# Fitting a nanobody to a copper resistance protein

The target is copper resistance protein C from Idiomarinaceae, possibly just one domain of it. The binder is a nanobody, which meets its target mainly through three loops, CDR1, CDR2 and CDR3. Every structure here is modelled, and every gain, loss or tie is a computational estimate, not a measurement.

Target: MKNLLKVALGAAMLLSISAHAHDELISSTPGDGTLLTASPSQIKLTFSGEVRLISVELLSDSGDTQALDFTMSRTAQAVKEIPVADDLSAGTYTVEWRAMSSDSHRMSGAFSFEVK

Starting nanobody: QVQLQESGGGTVQPGGSLKLSCSAAPEDIDDLRGMGWFRQAPGQEREFVAGIYWLSGITYYADSVKGRFTISRDNAMNAVYLQMNSVKAEDTAVYYCAARDYESNKPSQEDFQYWGQGTQVTVSS

The predicted pose of the binder on its target:
Amino acid sequence: MKNLLKVALGAAMLLSISAHAHDELISSTPGDGTLLTASPSQIKLTFSGEVRLISVELLSDSGDTQALDFTMSRTAQAVKEIPVADDLSAGTYTVEWRAMSSDSHRMSGAFSFEVK
Amino acid sequence: QVQLQESGGGTVQPGGSLKLSCSAAPEDIDDLRGMGWFRQAPGQEREFVAGIYWLSGITYYADSVKGRFTISRDNAMNAVYLQMNSVKAEDTAVYYCAARDYESNKPSQEDFQYWGQGTQVTVSS
């Protein structure tokens, strides 16, 4: 009668987190996981430090790209506002972004929101 | 530069299944925006089959393969796969793996810049 419960523990996920080095996305509008009752007019990204946003794409859940009015700037900034060119229909949308931190580290991420 | 290598092609009976694989060179993988599969039958233009966005994992398909083919990724192996189920004679073609790099900021499925050499799939009826 030995049920070995393995424990797993070790999993202290080492969120180590060194990934928190300097610059990371600290908030967005629309926020990740939010439900909006109207199409947003822009995507706003706020980073913990100044970054150069290299690319951003807005995707529907079917993989269709939605138009953004984005031009890459040479100037590093902590807040980036990207206009959404056309109203979004109801559905789930995902933003993918890539940036370069001021100390030249590459960063990227994705977040999603829903439009009712 | 991204280097792409397809494998898994071969002959399959109608209604059967086949899985294609494509590996990508690791040093360029973090710059990929997405990967996909295209195909070309003799005398035809190359046509899109399926794509996947690398960061989010969102997939999309040509109407002709929806419900039968599934694209997937394995980030640890730097690879994408195309599971082909319920194959039909019209699926016979050379299948190409393709990738979009980070520097292409145009929102278009046709903006794939890197291509493999292709692998033949033959559905023998």
């Amino acid at each position: 009668m030995k049920n070995l419960l393995k424990v797993a523990l070790g999993a202290a996920m080492l969120l180590s987190i060194s990934a928190h080095a300097h610059d990371e996305l600290i908030s967005s509008t629309p926020g990740d996981g939010t439900l909006l009752t109207a199409s947003p007019s822009q995507i706003k990204l706020t980073f913990s430090g100044e970054v150069r946003l290299i690319s951003v794409e807005l995707l529907s859940d079917s993989g269709d790209t939605q138009a953004l009015d984005f031009t890459m700037s040479r100037t590093a900034q902590a807040v980036k506002e990207i206009p959404v060119a056309d109203d979004l229909s109801a559905g789930t949308y995902t933003v993918e972004w890539r940036a370069m931190s001021s100390d030249s580290h590459r960063m990227s991420g994705a977040f999603s929101f829903e439009v009712k | 530069q991204v280097q792409l290598q397809e494998s898994g092609g071969g002959t399959v009976q109608p209604g059967g299944s086949l899985k294609l694989s494509c590996s990508a060179a690791p040093e360029d993988i973090d710059d990929l925006r997405g990967m996909g599969w295209f195909r070309q039958a003799p005398g035809q233009e190359r046509e899109f089959v399926a794509g996947i966005y690398w960061l989010s994992g969102i997939t999309y398909y040509a109407d002709s393969v929806k419900g039968r083919f599934t694209i997937s990724r394995d980030n640890a192996m730097n690879a994408v796969y195309l599971q082909m189920n319920s194959v039909k004679a019209e699926d016979t073609a050379v299948y190409y793996c393709a990738a979009r790099d980070y520097e292409s900021n145009k929102p278009s499925q046709e903006d794939f810049q890197y291509w493999g050499q292709g692998t033949q799939v033959t559905v023998s009826s």

Residues are numbered sequentially along each chain. In the starting pose, CDR2 lay across the target's strands and a nearby loop: Y53 packed on L59 and G63, L55 on E96, R98 and S108, and S56 hydrogen-bonded to E96. In CDR1, D31 and R33 formed salt bridges with the target's R106 and E57. In CDR3, R100 also paired with E57, while Y102 packed on I54 and R98. Each step below altered the template, meaning the best design so far.

## CDR2 against L59 and G63

The first step combined Y to Q at position 53, I to V at position 58 and Q to K at position 109. Y53 packed on the target's L59 and G63 and hydrogen-bonded to G63's backbone and to T65. I58 packed on L59 and T94, and Q109 had no steady contact. Computationally, the triple variant bound far less favorably than the template, which stayed in place. The model could not settle on a pose, so no new contacts can be read. Losing the tyrosine's ring may have hurt, but the swaps were not separated.

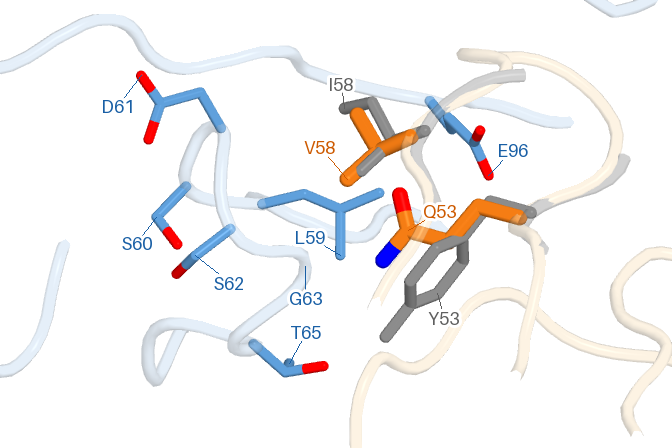
Y53Q and I58V near target residues L59, G63 and T65, with the old side chains gray, the new ones orange and the target blue; the variant is laid onto the earlier pose. These views use one predicted model apiece and draw its polar contacts as dashes; the discussion ignores those that don't recur across predictions.

Step two brought I to S at position 58, Y to L at position 60 and Y to E at position 102. The old residues packed on the target's L59 and T94, on G63, and on I54 and R98, respectively. Incorporating all three was predicted to reduce affinity sharply, and the template was kept. Again the binder had no reliable placement. A small polar serine offers less greasy surface to L59 than isoleucine, a possible factor among three.

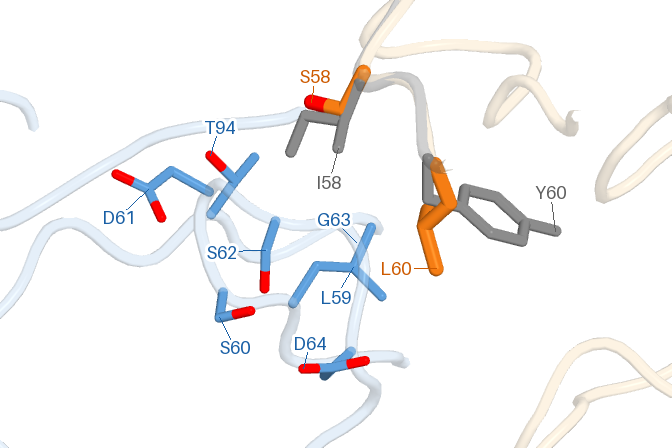
I58S and Y60L near target residues L59, G63 and T94, with the variant laid onto the earlier pose.

Next came D to V at position 31, L to F at position 32 and Y to Q at position 53. D31 held the salt bridge with the target's R106, and L32 gave R98 a backbone hydrogen bond. Y53 sat on L59 and G63 as before. With these swaps introduced, the modelled complex was much weaker, and the template was unchanged. The pose was too uncertain to interpret. Valine cannot keep a salt bridge, but that is only one candidate cause.

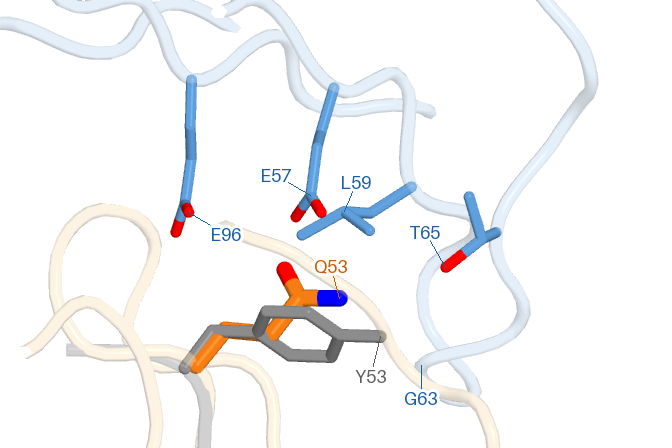
Y53Q near target residues L59, G63, T65 and E96, with the variant laid onto the earlier pose.

## CDR3 and the patch around R98

This step joined D to E at position 31, N to M at position 105 and P to F at position 107. D31 paired with the target's R106; the two CDR3 residues had no steady contact. For this variant, the predicted binding affinity declined steeply, so the template stood. The acid at 31 was preserved, and with no trustworthy pose the contacts do not explain the drop.

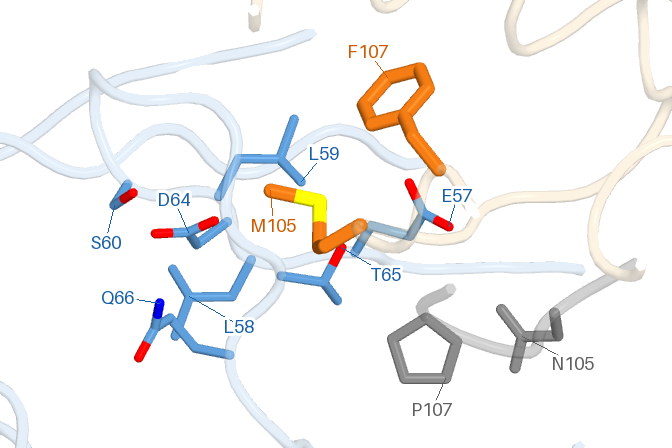
N105M and P107F near target residues E57, L59, T65 and Q66, with the variant laid onto the earlier pose.

Step five swapped L to F at position 55, I to L at position 58 and Y to F at position 102. L55 packed on the target's E96, R98 and S108, I58 on L59 and T94, and Y102 on I54 and R98. The interface was predicted to bind far worse, and the template was retained. No dependable pose emerged. Phenylalanine is bulkier than leucine and may have crowded position 55, though the other swaps could equally be responsible.

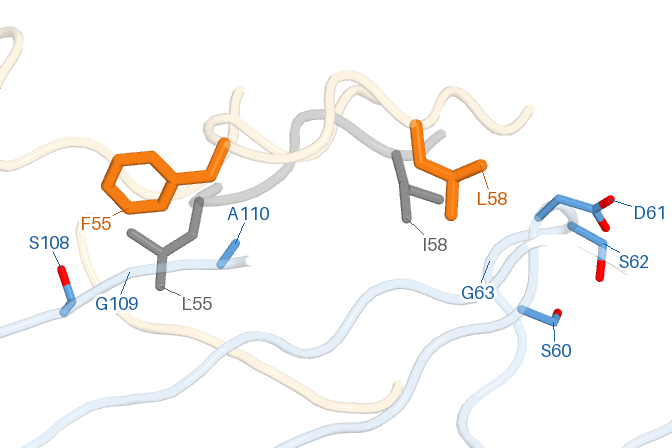
L55F and I58L near target residues D61, G63, S108 and G109.

Then Y to M at position 53, Y to R at position 60 and K to G at position 106 were tried together. Y53 had its contacts with the target's L59, G63 and T65, Y60 packed on G63, and K106 touched nothing steadily. Given these swaps, the model would expect strongly diminished binding; the template was not replaced. The binder's position was left unresolved. Both tyrosine rings were gone, a plausible but unproven reason.

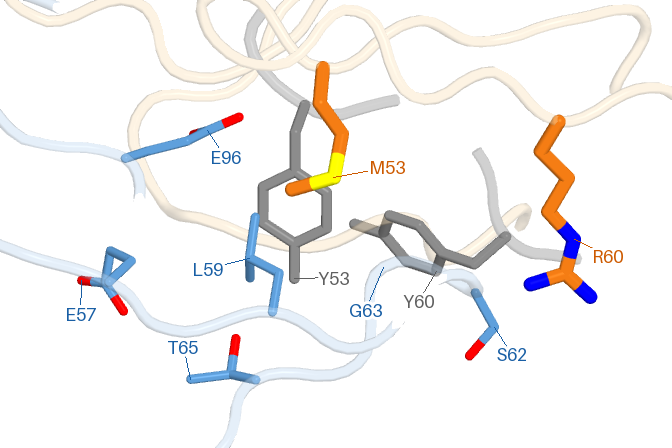
Y53M and Y60R near target residues L59, S62, G63 and T65.

## All three loops around E57 and R98

Step seven paired L to F at position 32 with Y to Q at position 53 and Y to F at position 102. L32's backbone bonded to the target's R98, Y102 packed on R98 and I54, and Y53 covered L59 and G63. Computationally, this binder compared very poorly with the template, which carried on. Without a firm pose, the effect cannot be assigned to any one swap.

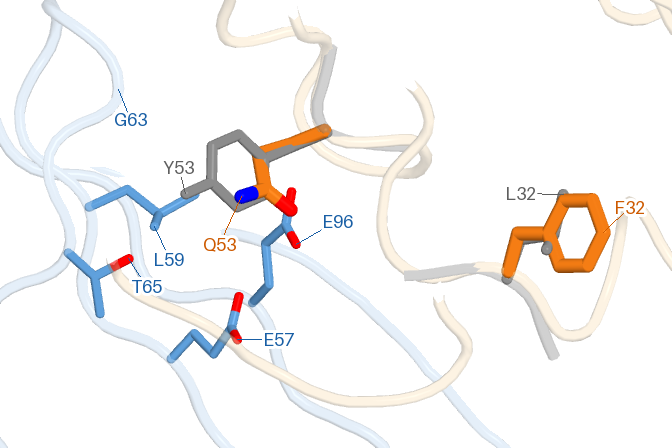
Y53Q and L32F near target residues E57, L59, G63 and E96, with the variant laid onto the earlier pose.

The next set was Y to R at position 53, I to T at position 58 and Y to N at position 102. These replaced the packing on the target's L59 and G63, on L59 and T94, and on I54 and R98. Incorporating them was predicted to cut affinity heavily, leaving the template as it was. The model again offered no clear placement. All three swaps traded largely nonpolar surface for more polar groups, which may have weakened the packing.

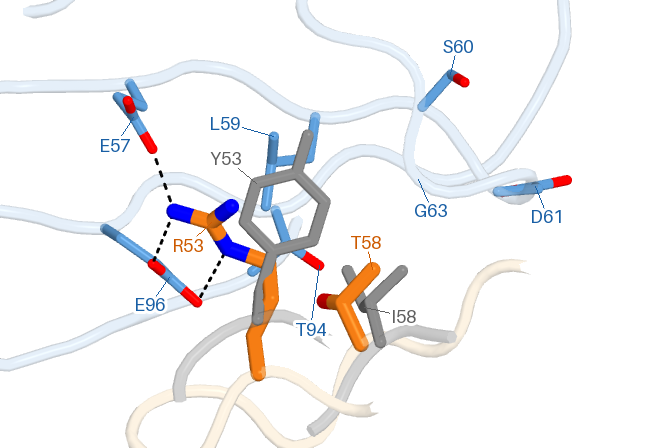
Y53R and I58T near target residues L59, D61, G63 and T94.

Step nine changed L to W at position 32, R to M at position 100 and Y to D at position 102. L32 supplied a backbone hydrogen bond to the target's R98, R100 a salt bridge with E57, and Y102 packing on I54 and R98. With the three in place, the modelled complex was weaker, and the template held. W32 kept its backbone bond, but M100 and D102 had no steady contact. Methionine has no charge to pair with E57, a likely contribution.

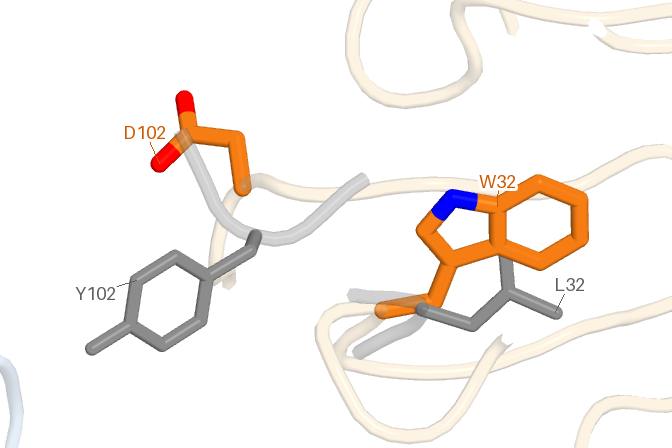
Y102D and L32W, with the old binder laid onto the new pose; no target residue is close enough to be drawn.

Step ten combined R to S at position 33, L to I at position 55 and S to N at position 104. R33 paired with the target's E57 but also sat near the like-charged R98. L55 packed on E96, R98 and S108, and S104 had no steady contact. For this variant, the predicted binding affinity improved, and it became the template. S33 made only slight contact, I55 kept its packing and added G109, and Y102 now packed on S55. Removing a positive charge near R98 may have helped, but the swaps were not tested apart.

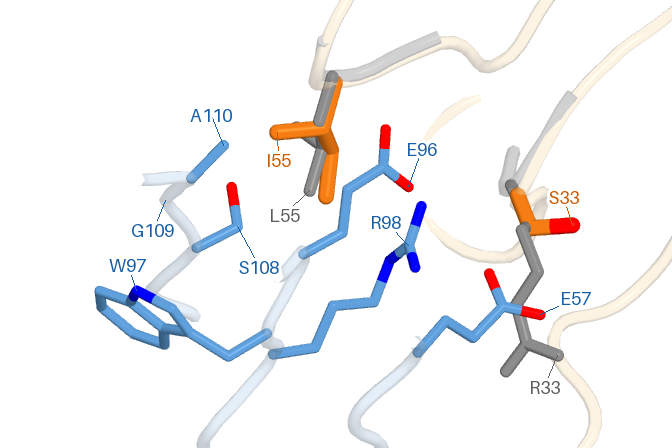
L55I and R33S near target residues E57, E96, R98 and S108.

## The far end of CDR3, near D64

A single swap followed: Q to R at position 109, where glutamine only brushed the target's S62, G63, D64 and T65. The interface was predicted to bind better, and R109 was carried forward. Its side chain hydrogen-bonded to S62's backbone, packed on G63 and D64, and formed a salt bridge with D64. K106 gained a backbone hydrogen bond to T65, while Y53 lost its bond there. Opposite charges at 109 and D64 are the simplest explanation.

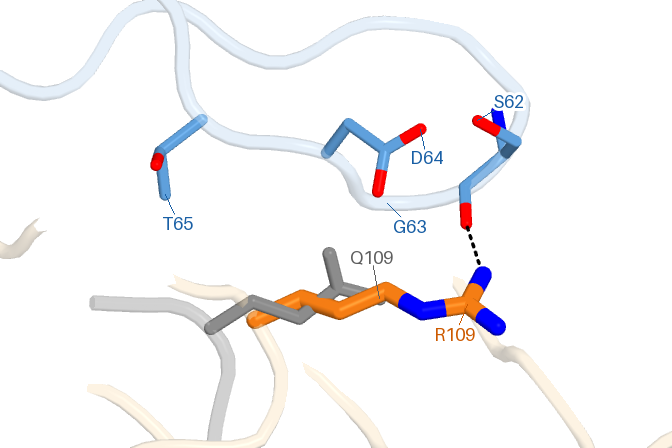
Q109R near target residues S62, G63, D64 and T65.

Step twelve joined L to W at position 32, S to Y at position 33 and Y to T at position 53. L32 bonded through its backbone to the target's R98, S33 made slight contact, and Y53 still packed on L59 and G63 and bonded to G63's backbone. Given this set, the model would expect greatly diminished binding, so the template remained. Y33 reached S55, and T53 bonded to E96 but lost G63. N104 also lost its contacts with I54, S55 and V56. The smaller, ringless threonine may account for part of this.

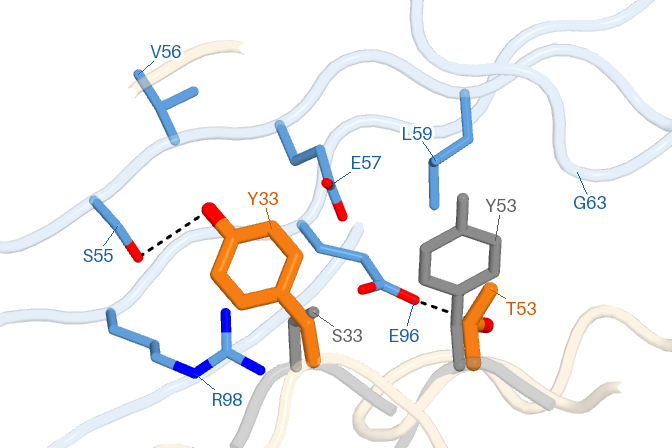
Y53T and S33Y near target residues S55, E57, L59, G63 and E96.

The next step took I to L at position 58, E to S at position 103 and P to I at position 107. I58 packed on the target's L59 and T94, E103 had no steady contact, and P107 just grazed T65. Computationally, the variant bound more favorably than the template and replaced it. L58 kept L59 but not T94. The backbones of S103, N104 and I107 gained hydrogen bonds to E57, L68 and T65, while R100 lost its salt bridge with E57. The added backbone bonding may outweigh that loss, but credit stays shared.

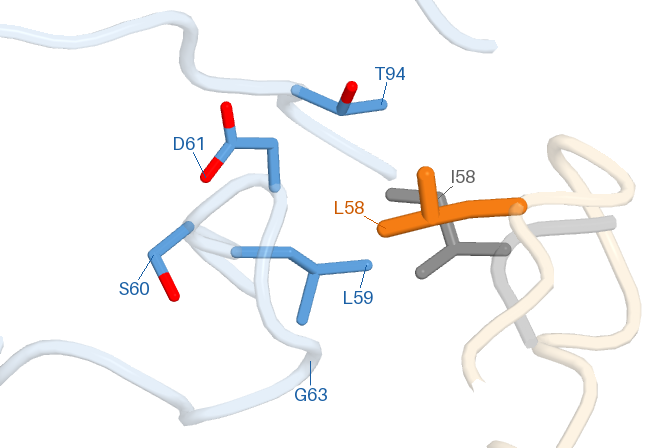
I58L near target residues L59, D61, G63 and T94.

## The G63 loop and the R98 strand

Y to I at position 53 was then tested alone. The tyrosine packed on the target's L59 and G63 and hydrogen-bonded to G63's backbone. Incorporating isoleucine was predicted to reduce affinity severely, and the template kept its tyrosine. I53 still touched L59 but lost G63, even as R100 regained its salt bridge with E57. Isoleucine has neither the aromatic ring nor the hydroxyl, which probably explains much of the loss.

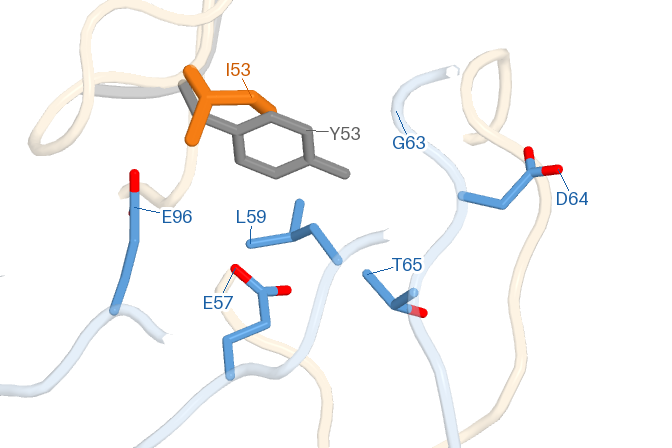
Y53I near target residues L59, G63, D64 and T65.

D to V at position 31 also got a solo test. In the current template, D31 merely skimmed the target's R98. With valine introduced, the modelled complex was about as tight as before, and the template was left unchanged. V31 made the same slight contact, so the charge seems to matter little in this pose.

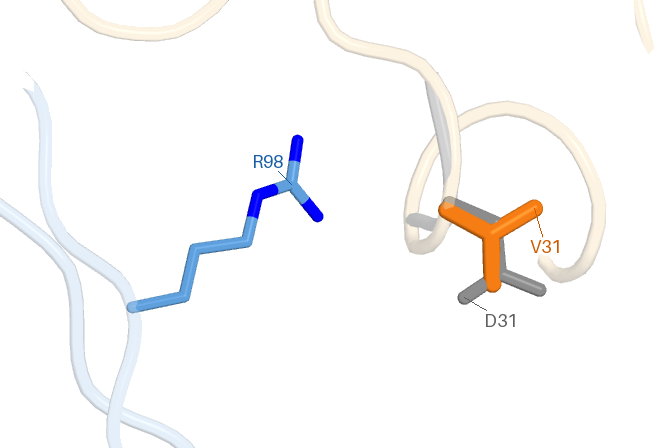
D31V near target residue R98.

Another lone swap was R to Y at position 109. The arginine bonded to the backbone of the target's S62, packed on G63 and D64, and gave D64 a backbone hydrogen bond. For the tyrosine variant, the predicted binding affinity fell steeply, so R109 stayed. Y109 had no steady contact, and N104 lost its bond to F70's backbone. Tyrosine lacks arginine's positive charge, a likely disadvantage beside D64.

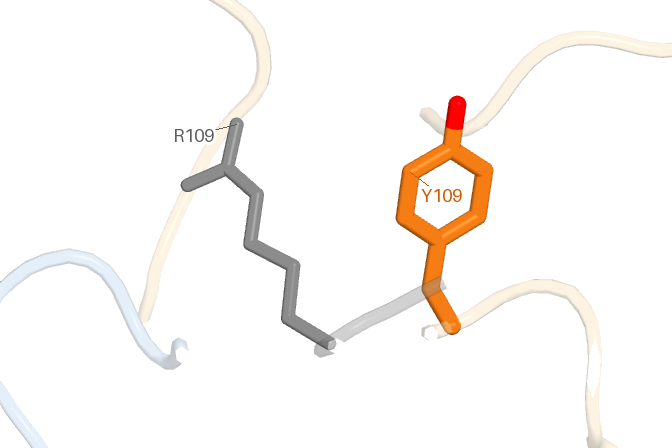
R109Y, with the old binder laid onto the new pose; no target residue is close enough to be drawn.

The overall best was therefore the design carrying R33S, L55I, I58L, E103S, S104N, P107I and Q109R, predicted to bind far better than the start.

Final nanobody: QVQLQESGGGTVQPGGSLKLSCSAAPEDIDDLSGMGWFRQAPGQEREFVAGIYWISGLTYYADSVKGRFTISRDNAMNAVYLQMNSVKAEDTAVYYCAARDYSNNKISREDFQYWGQGTQVTVSS

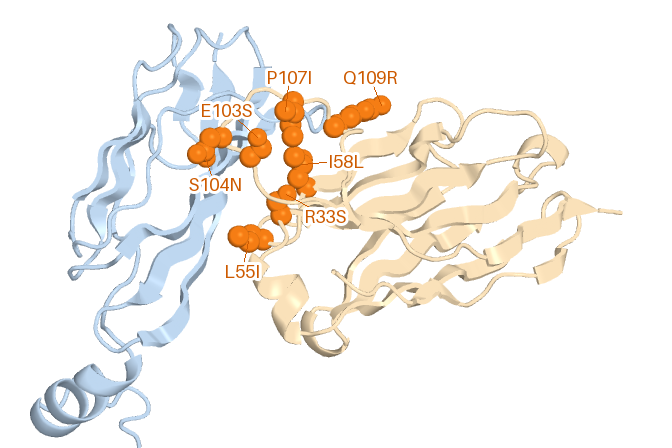
The whole final complex, with the target pale blue, the binder pale orange and the side chains that differ from the start shown as orange spheres.

## What this target wants from a binder

The predictions favor a tyrosine at 53, set against the target's L59 and G63. Every replacement tried (Q, M, R, T and I) accompanied a large predicted loss, and isoleucine did so alone. They also favor arginine at 109, by S62, G63 and D64: it beat glutamine and tyrosine in single swaps. Lysine appeared only alongside other changes, so it remains unjudged.

Other preferences are less certain. Position 55 suits a compact aliphatic residue against E96, R98 and S108, and leucine at 58 can work against L59, though it also appeared in a losing set. S56, never altered, bonds to E96 and is worth keeping. Tyrosines at 60 and 102 pack on the target, and their replacements appeared only in losing combinations. From 103 to 107, the favored loop relies heavily on backbone hydrogen bonds, so its shape may matter as much as its side chains.

The predictions advise against giving up the ring at 53 or the positive charge at 109. They suggest caution with aromatic swaps at 32 and 33, which were never isolated. Position 31 looks more forgiving, and the salt bridge from R100 to E57 seems dispensable, since the best design lacks it.